Student: The target is an Rrf2 family transcriptional regulator from Spirochaetota.

Target sequence: MFTISARGIYGLTAVTELAINYNGNPMQIKDISEINDIPRHYLEQLLVVLKKAGITESVRGSRGGYILAKPPSEIKVLDVFTCLEGKLEVVPEDKREGMLSFFWNTLEKKIISLLDMSLEELVLKKQAFEKQLIYHI

Starting minibinder: DERARRNRRLRRRLVNTLLNFYFRVKRGGDIEALYRRARSKMRRLEREYGNRELVEKFLRDLERLARKLQ

The two are predicted to dock like this:
């Protein structure tokens, strides 16, 4: 069964936070953790993986922390998930054949295409939704 | 600058609390229990950050949202 794990959820949340803060100062782990309710030790582990994958970088010093390694427009949501979860297989490879193969291939393609947005697009969609919700209350 | 950064952090946590309430209600959660939990979280944030004016604004937003979702 396709399920996004806590690893993927926290990891995407962390890089999205860095995308929101892209033109600001590097973010400290404690700030990412407190804003998003992510356990600090788990976040530390995720940032090691993300840095190794070239998605994040660390900045040393008293004003140091974490930043994205490249612009949010150049990082895809799918890249973050692949880094943390591995290849997404919504339908097992050996179950795709048969009468409904067209349906399973279409479904997986649509799911993957939703993840093919950039972090920049994700942030813009998030901000638009938040404004819509708050404005119409 | 330090104060501005602190206020941005508070606002982010308040928005997150409001969104979490919204989506949990949309997923079929107990609106009364979720409302109380969200309100309690916002009151804890008020004590932590000391910015009563901003927190009171979001408490009003939370109440309006709860009424709309019933």
């Amino acid at each position: 069964m396709f399920t996004i794990s806590a690893r993927g959820i926290y990891g995407l949340t962390a890089v999205t936070e860095l995308a929101i803060n892209y033109n600001g100062n590097p973010m400290q782990i404690k700030d990412i953790s407190e804003i998003n309710d992510i356990p600090r030790h788990y976040l530390e582990q995720l940032l090691v993986v993300l840095k190794k994958a070239g998605i994040t970088e660390s900045v040393r010093g008293s004003r140091g922390g974490y930043i994205l390694a490249k612009p949010p427009s150049e990082i895809k949501v799918l890249d973050v998930f692949t880094c943390l979860e591995g290849k997404l297989e919504v339908v097992p490879e050996d179950k795709r054949e048969g009468m409904l193969s067209f349906f399973w291939n279409t479904l997986e393609k649509k799911i993957i295409s939703l993840l093919d947005m950039s972090l920049e697009e994700l942030v813009l969609k998030k901000q638009a939704f938040e404004k819509q919700l708050i404005y119409h209350i | 600058d330090e104060r501005a950064r602190r206020n941005r952090r508070l606002r982010r946590r308040l928005v997150n609390t409001l969104l979490n309430f919204y989506f949990r209600v949309k997923r079929g959660g107990d609106i009364e229990a979720l409302y109380r939990r969200a309100r309690s979280k916002m009151r804890r944030l008020e004590r932590e950050y000391g910015n009563r004016e901003l927190v009171e604004k979001f408490l009003r937003d939370l109440e309006r949202l709860a009424r709309k979702l019933q």

Tutor: All structures and outcomes here come from computation, not from experiment.

Student: In the first trial, is the binder with R12M, N16Q and L19M worth synthesizing for tighter binding?

Tutor: No, it is predicted to bind far worse, so the starting design remains our reference. There, on helix 1, R12 forms a salt bridge with target E17, N16 hydrogen-bonds to the backbone of target I35, and L19 rests against target F129 and E130. The variant cannot be placed reliably, and the three effects cannot be separated.

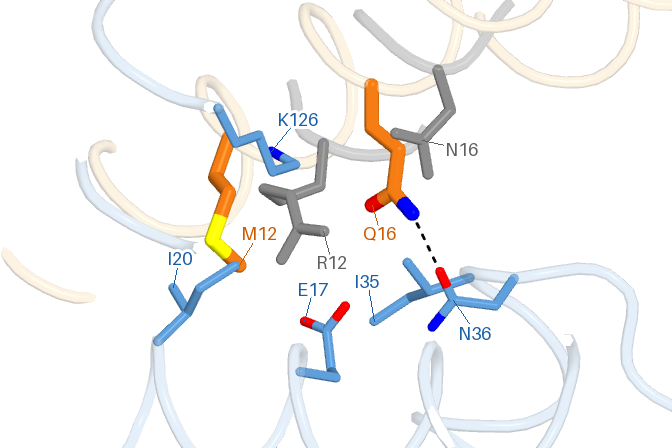
R12M and N16Q near target E17, I35 and K126, with old side chains gray, new ones orange and target residues blue. In every panel, a dashed line is a polar contact in that particular model; only those that persist from model to model count as bonds in the text.

Student: Does R8Y hurt binding?

Tutor: No, predicted binding is essentially unchanged. R8, on helix 1, has no lasting partner. Tyrosine reaches target I35 without evident benefit and is not kept.

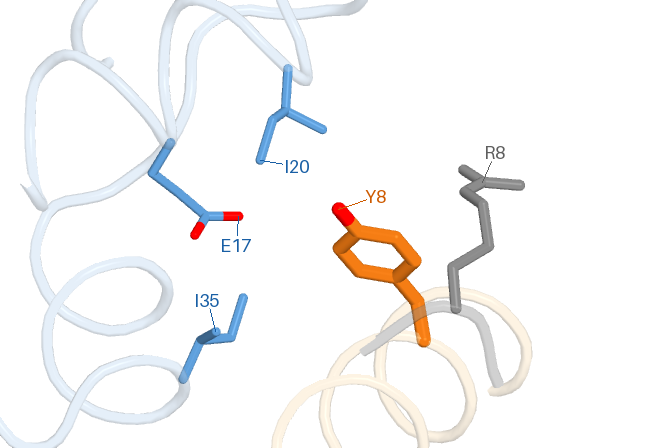
R8Y beside target E17, I20 and I35.

Student: Would you expect N16Y, K41L and R64I to destabilise the complex?

Tutor: Yes, it is predicted to be greatly destabilised. The edits replace the amide that bonds to target I35, the helix 2 lysine paired with target D37, and the helix 3 arginine lying against target I137. No dependable arrangement emerges to show new contacts.

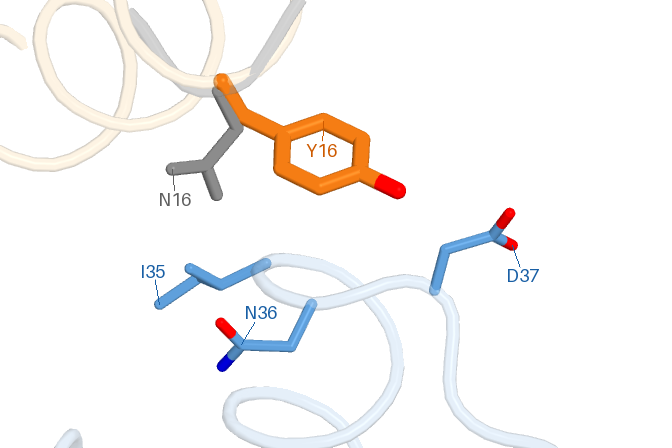
N16Y beside target I35, N36 and D37.

Student: Should I expect N16E alone to boost binding?

Tutor: No, expect a steep decline, with no trustworthy bound structure. Asparagine can donate a hydrogen bond to the backbone of target I35, whereas charged glutamate cannot, which may contribute to the loss.

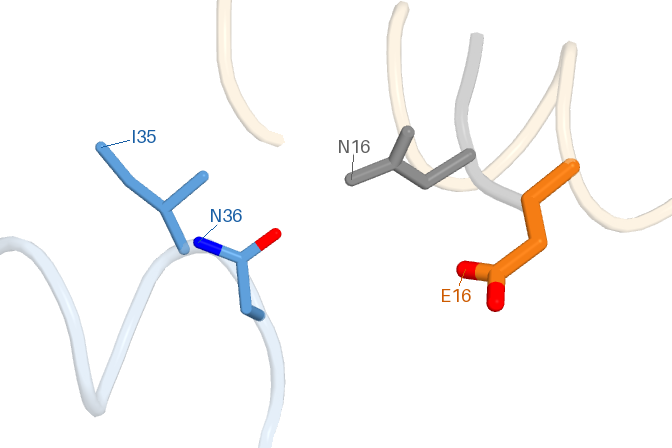
N16E beside target I35 and N36.

Student: Is R12M alone better, worse or the same as the reference?

Tutor: Worse, by prediction. Methionine keeps the contact with target I35 and removes a positive charge near target K126, but gives up the salt bridge to target E17. That pairing apparently outweighs any repulsion.

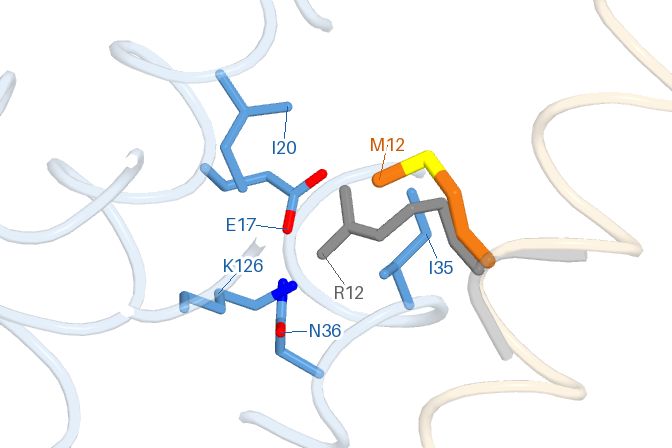
R12M among target E17, I35 and K126.

Student: Is the V15L, Y22E and D61E variant worth making?

Tutor: No, its predicted binding is worse. On helix 1, L15 adds target I134, but E22 only grazes target F129 and L133, where the tyrosine ring sits in the reference. On helix 3, E61 still meets target I137, while binder K57 and F58 replace R64 and L65 against it. Binder F23 also loses target F129. Reduced aromatic packing is a plausible cause, though no edit is isolated.

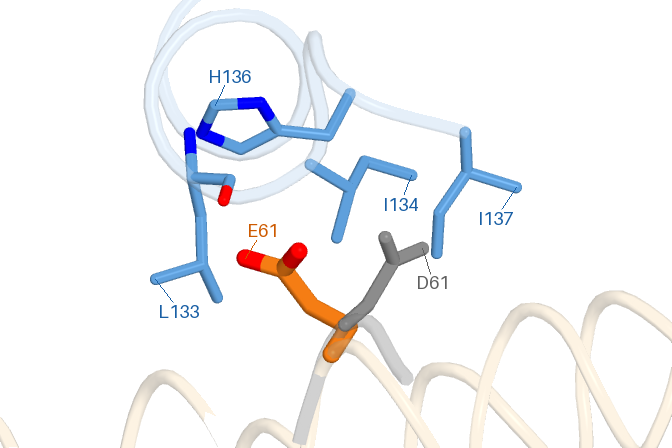
D61E near target L133, I134, H136 and I137.

Student: Do R5S, R12W and V15R hurt binding?

Tutor: Yes, severely, according to the prediction. In the reference, R5 on helix 1 brushes target N25, R12 pairs with target E17, and V15 leans on target E130. The variant's placement is uncertain, but losing R12 is a reasonable suspect.

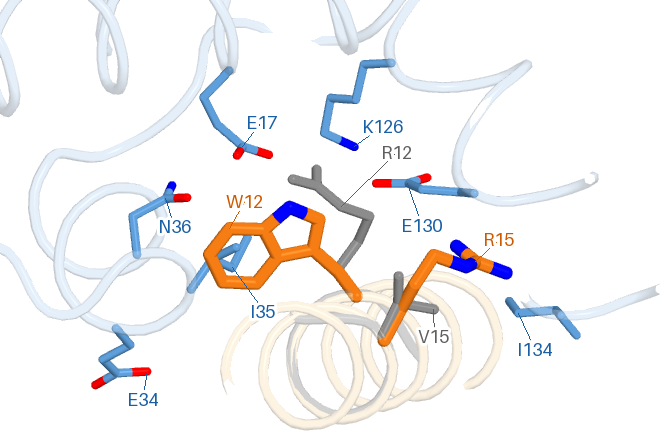
R12W and V15R, overlaid on the reference pose, near target E17, I35, K126 and E130.

Student: Would R12H destabilise the complex?

Tutor: Yes, a large destabilisation is predicted, leaving no reliable pose to inspect. Histidine is shorter than arginine and mostly neutral, so it probably cannot replace the bridge to target E17. The contacts do not explain why it fares worse than methionine.

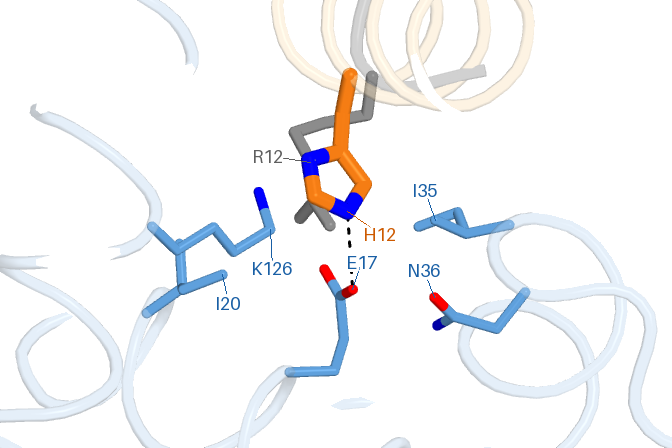
R12H among target E17, I35 and K126.

Student: Should I expect a boost from R5N?

Tutor: No, expect no change. The faint contact with target N25 disappears, and binder V15 picks up target I134. Position 5 seems peripheral, and the reference stands.

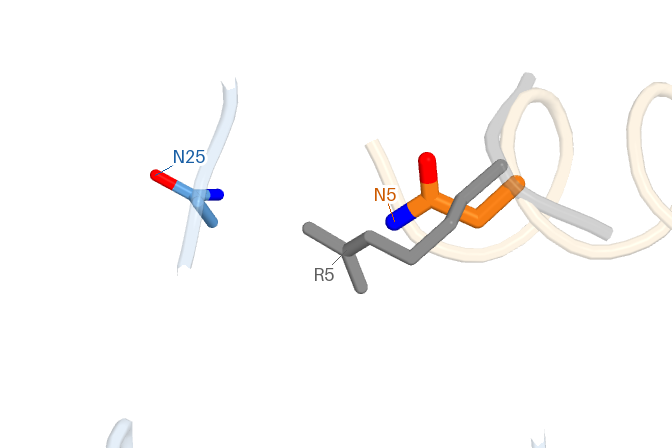
R5N beside target N25.

Student: How does R13M compare with the reference?

Tutor: It is predicted to be about the same. R13, on helix 1, touches target E34 and I35 and hydrogen-bonds to the E34 backbone. Methionine retains only I35, but binder Y49 gains a hydrogen bond to target E34, perhaps compensating. The edit is not kept.

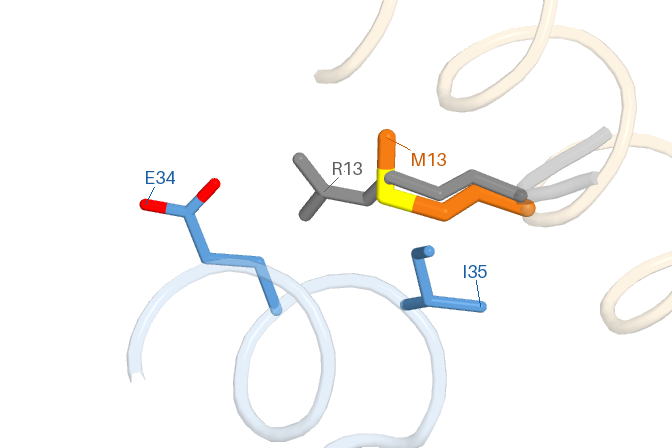
R13M beside target E34 and I35.

Student: Is the R9S, R13L and V15L variant worth synthesizing?

Tutor: No, it is expected to bind worse. On helix 1, S9 loses arginine's salt bridge to target D31 and scarcely reaches target I35. L13 keeps target I35 but loses E34, while L15 adds target I134. Giving up both arginines' polar contacts may cost more than the extra packing returns.

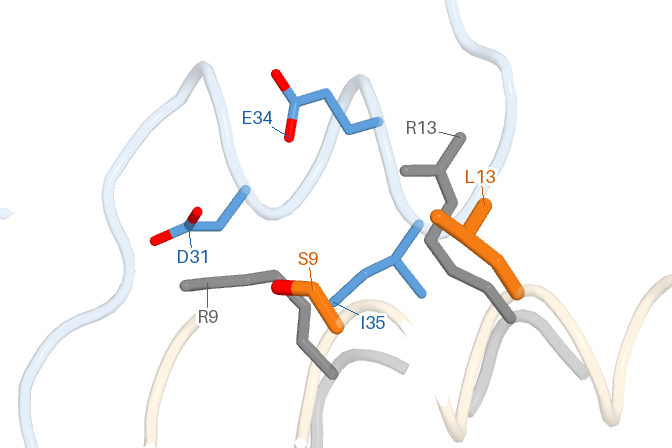
R9S and R13L near target D31, E34 and I35.

Student: Does D61Y hurt binding?

Tutor: No, it is predicted to help, and this variant becomes the reference. The helix 3 aspartate touches only target I137, while tyrosine lies against both I134 and I137. A broad aromatic ring probably suits these nonpolar side chains better than a small charged group.

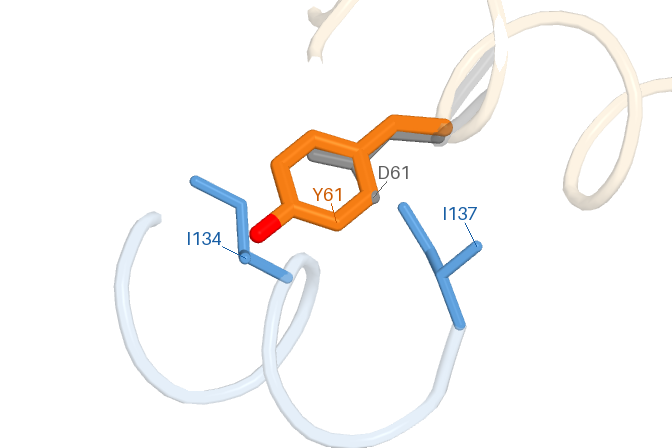
D61Y beside target I134 and I137.

Student: Would you expect N16L to destabilise this complex?

Tutor: Yes, the modelled complex is less stable. Leucine loses the backbone hydrogen bond to target I35 and only skims I35 and N36. It is close to asparagine in size, so the amide's bonding ability appears to matter.

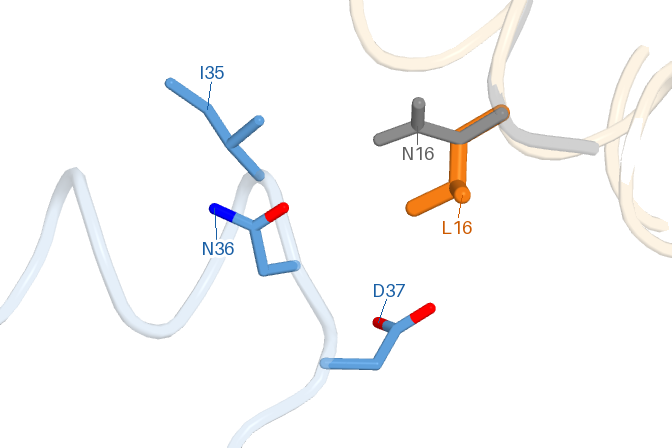
N16L near target I35, N36 and D37.

Student: Should R9A, V15I and Y61K boost binding?

Tutor: No, expect a decline. A9 keeps target I35 but loses the D31 salt bridge, and I15 adds target I134. K61 still touches target I137 but trades ring packing on I134 for a backbone hydrogen bond, while binder K68 loses its bond to the target H136 backbone. Removing the tyrosine plausibly contributes.

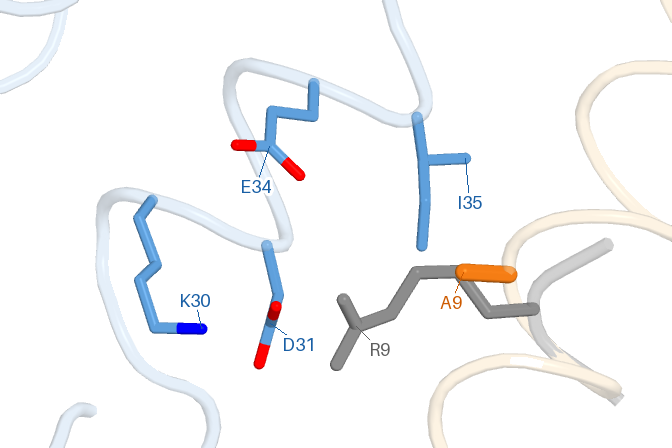
R9A near target K30, D31, E34 and I35.

Student: Is the R13V, V15H and L19N variant better, worse or the same?

Tutor: Worse in the prediction. V13 keeps target I35 but loses E34, and H15 adds target I134. N19 hydrogen-bonds to target E130 but gives up leucine's packing against F129. A polar group may suit that aromatic neighbour poorly, although any of the edits could contribute.

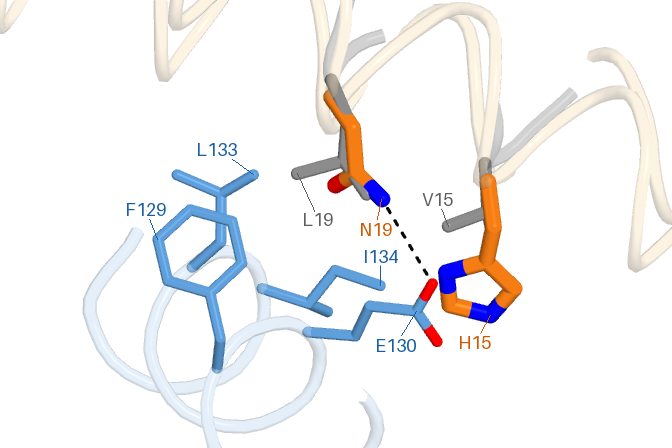
L19N and V15H near target F129, E130, L133 and I134.

Student: Is F23Y worth making for tighter binding?

Tutor: No, weaker binding is predicted. Either ring on helix 1 meets target F129, while binder R13 loses its bond to the target E34 backbone. The added hydroxyl may shift the fit, but the local contacts offer no clear explanation.

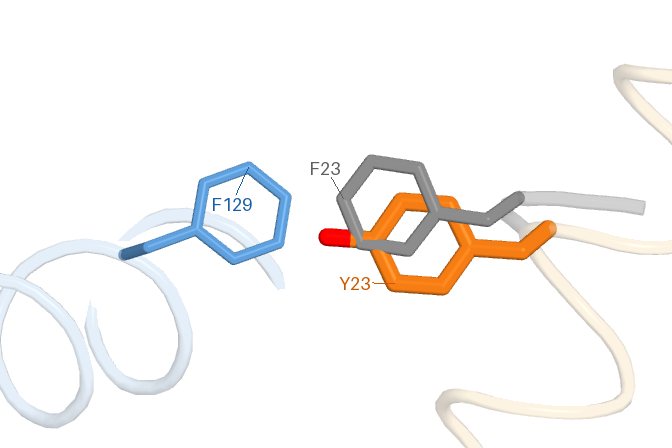
F23Y beside target F129.

Student: Does R9V hurt binding?

Tutor: No, computed binding is essentially unchanged, and the reference stays. Valine loses the bridge to target D31 but nestles against target E34 and I35. New salt bridges, from binder R5 to target E34 and binder R13 to target D37, may make up the difference.

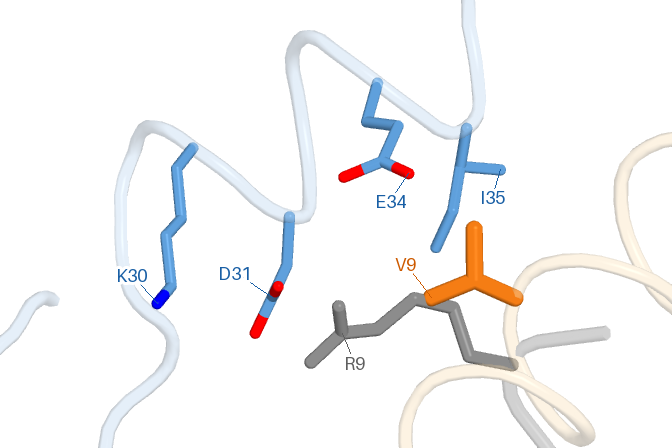
R9V near target K30, D31, E34 and I35.

Student: Would N20K destabilise the complex?

Tutor: No, predicted stability stays about the same. N20, on helix 1, has no consistent contact, whereas lysine pairs with target D37. The cost of drawing charges away from water may cancel the attraction. The edit is not adopted.

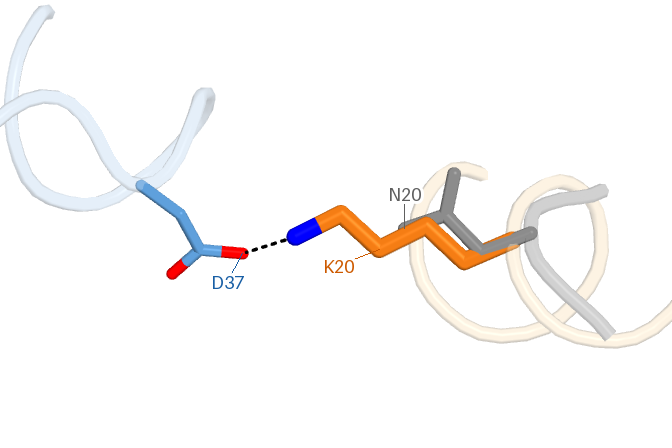
N20K beside target D37.

Student: Should I expect R8Y, L19V and E48K to boost binding?

Tutor: Yes, a boost is predicted, and all three are kept. Y8 lightly brushes target E17, I20 and I35, and V19 keeps target F129 while leaving E130. On helix 2, K48 has no steady partner, but the edit removes a negative charge near target E34. Elsewhere, binder R13 pairs with target D37, binder Y49 bonds to target E34, and binder L65 reaches target L133. Relief of repulsion is a plausible explanation, though E48K is never tried alone.

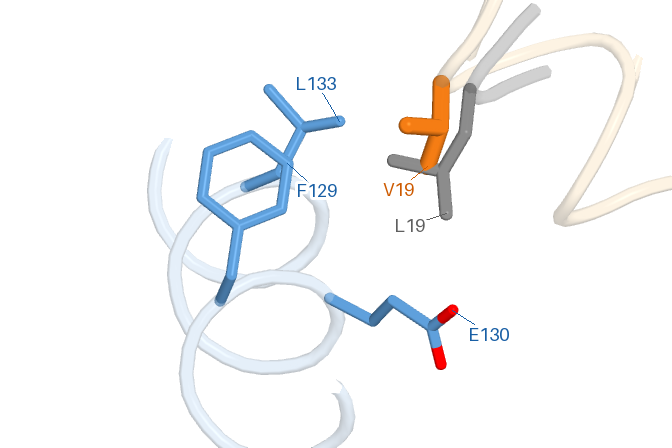
L19V near target F129, E130 and L133.

Student: Which design is best overall?

Tutor: The one carrying R8Y, L19V, E48K and D61Y. It is predicted to bind far better than the start, with a confidently modelled interface.

Its sequence: DERARRNYRLRRRLVNTLVNFYFRVKRGGDIEALYRRARSKMRRLERKYGNRELVEKFLRYLERLARKLQ

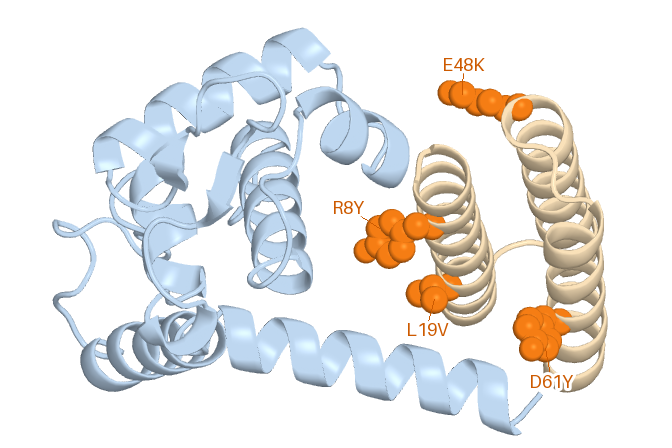
The whole final complex, with the target pale blue, the binder pale orange and side chains that differ from the start as orange spheres.

Student: What does this target want from a binder?

Tutor: The predictions favor polar anchors around target I35 and its acidic neighbours. The clearest are binder R12, pairing with target E17, and binder N16, bonding to the target I35 backbone. Binder R9, R13, K41 and Y49 engage target D31, E34 and D37, although valine at 9 or methionine at 13 is tolerated singly.

Near the target's C-terminus, they favor nonpolar and aromatic packing: binder V19, Y22 and F23 against target F129, binder Y61 across target I134 and I137, and binder L65 against target L133 and I137. Binder R64 and K68 complete that edge at target I137 and H136.

They argue against replacing binder R12 or N16, or adding a hydroxyl to F23. Less certainly, since the evidence comes from combined edits, they disfavor an acid at binder position 22 or 48, a polar residue at 19, and removing R9 and R13 together.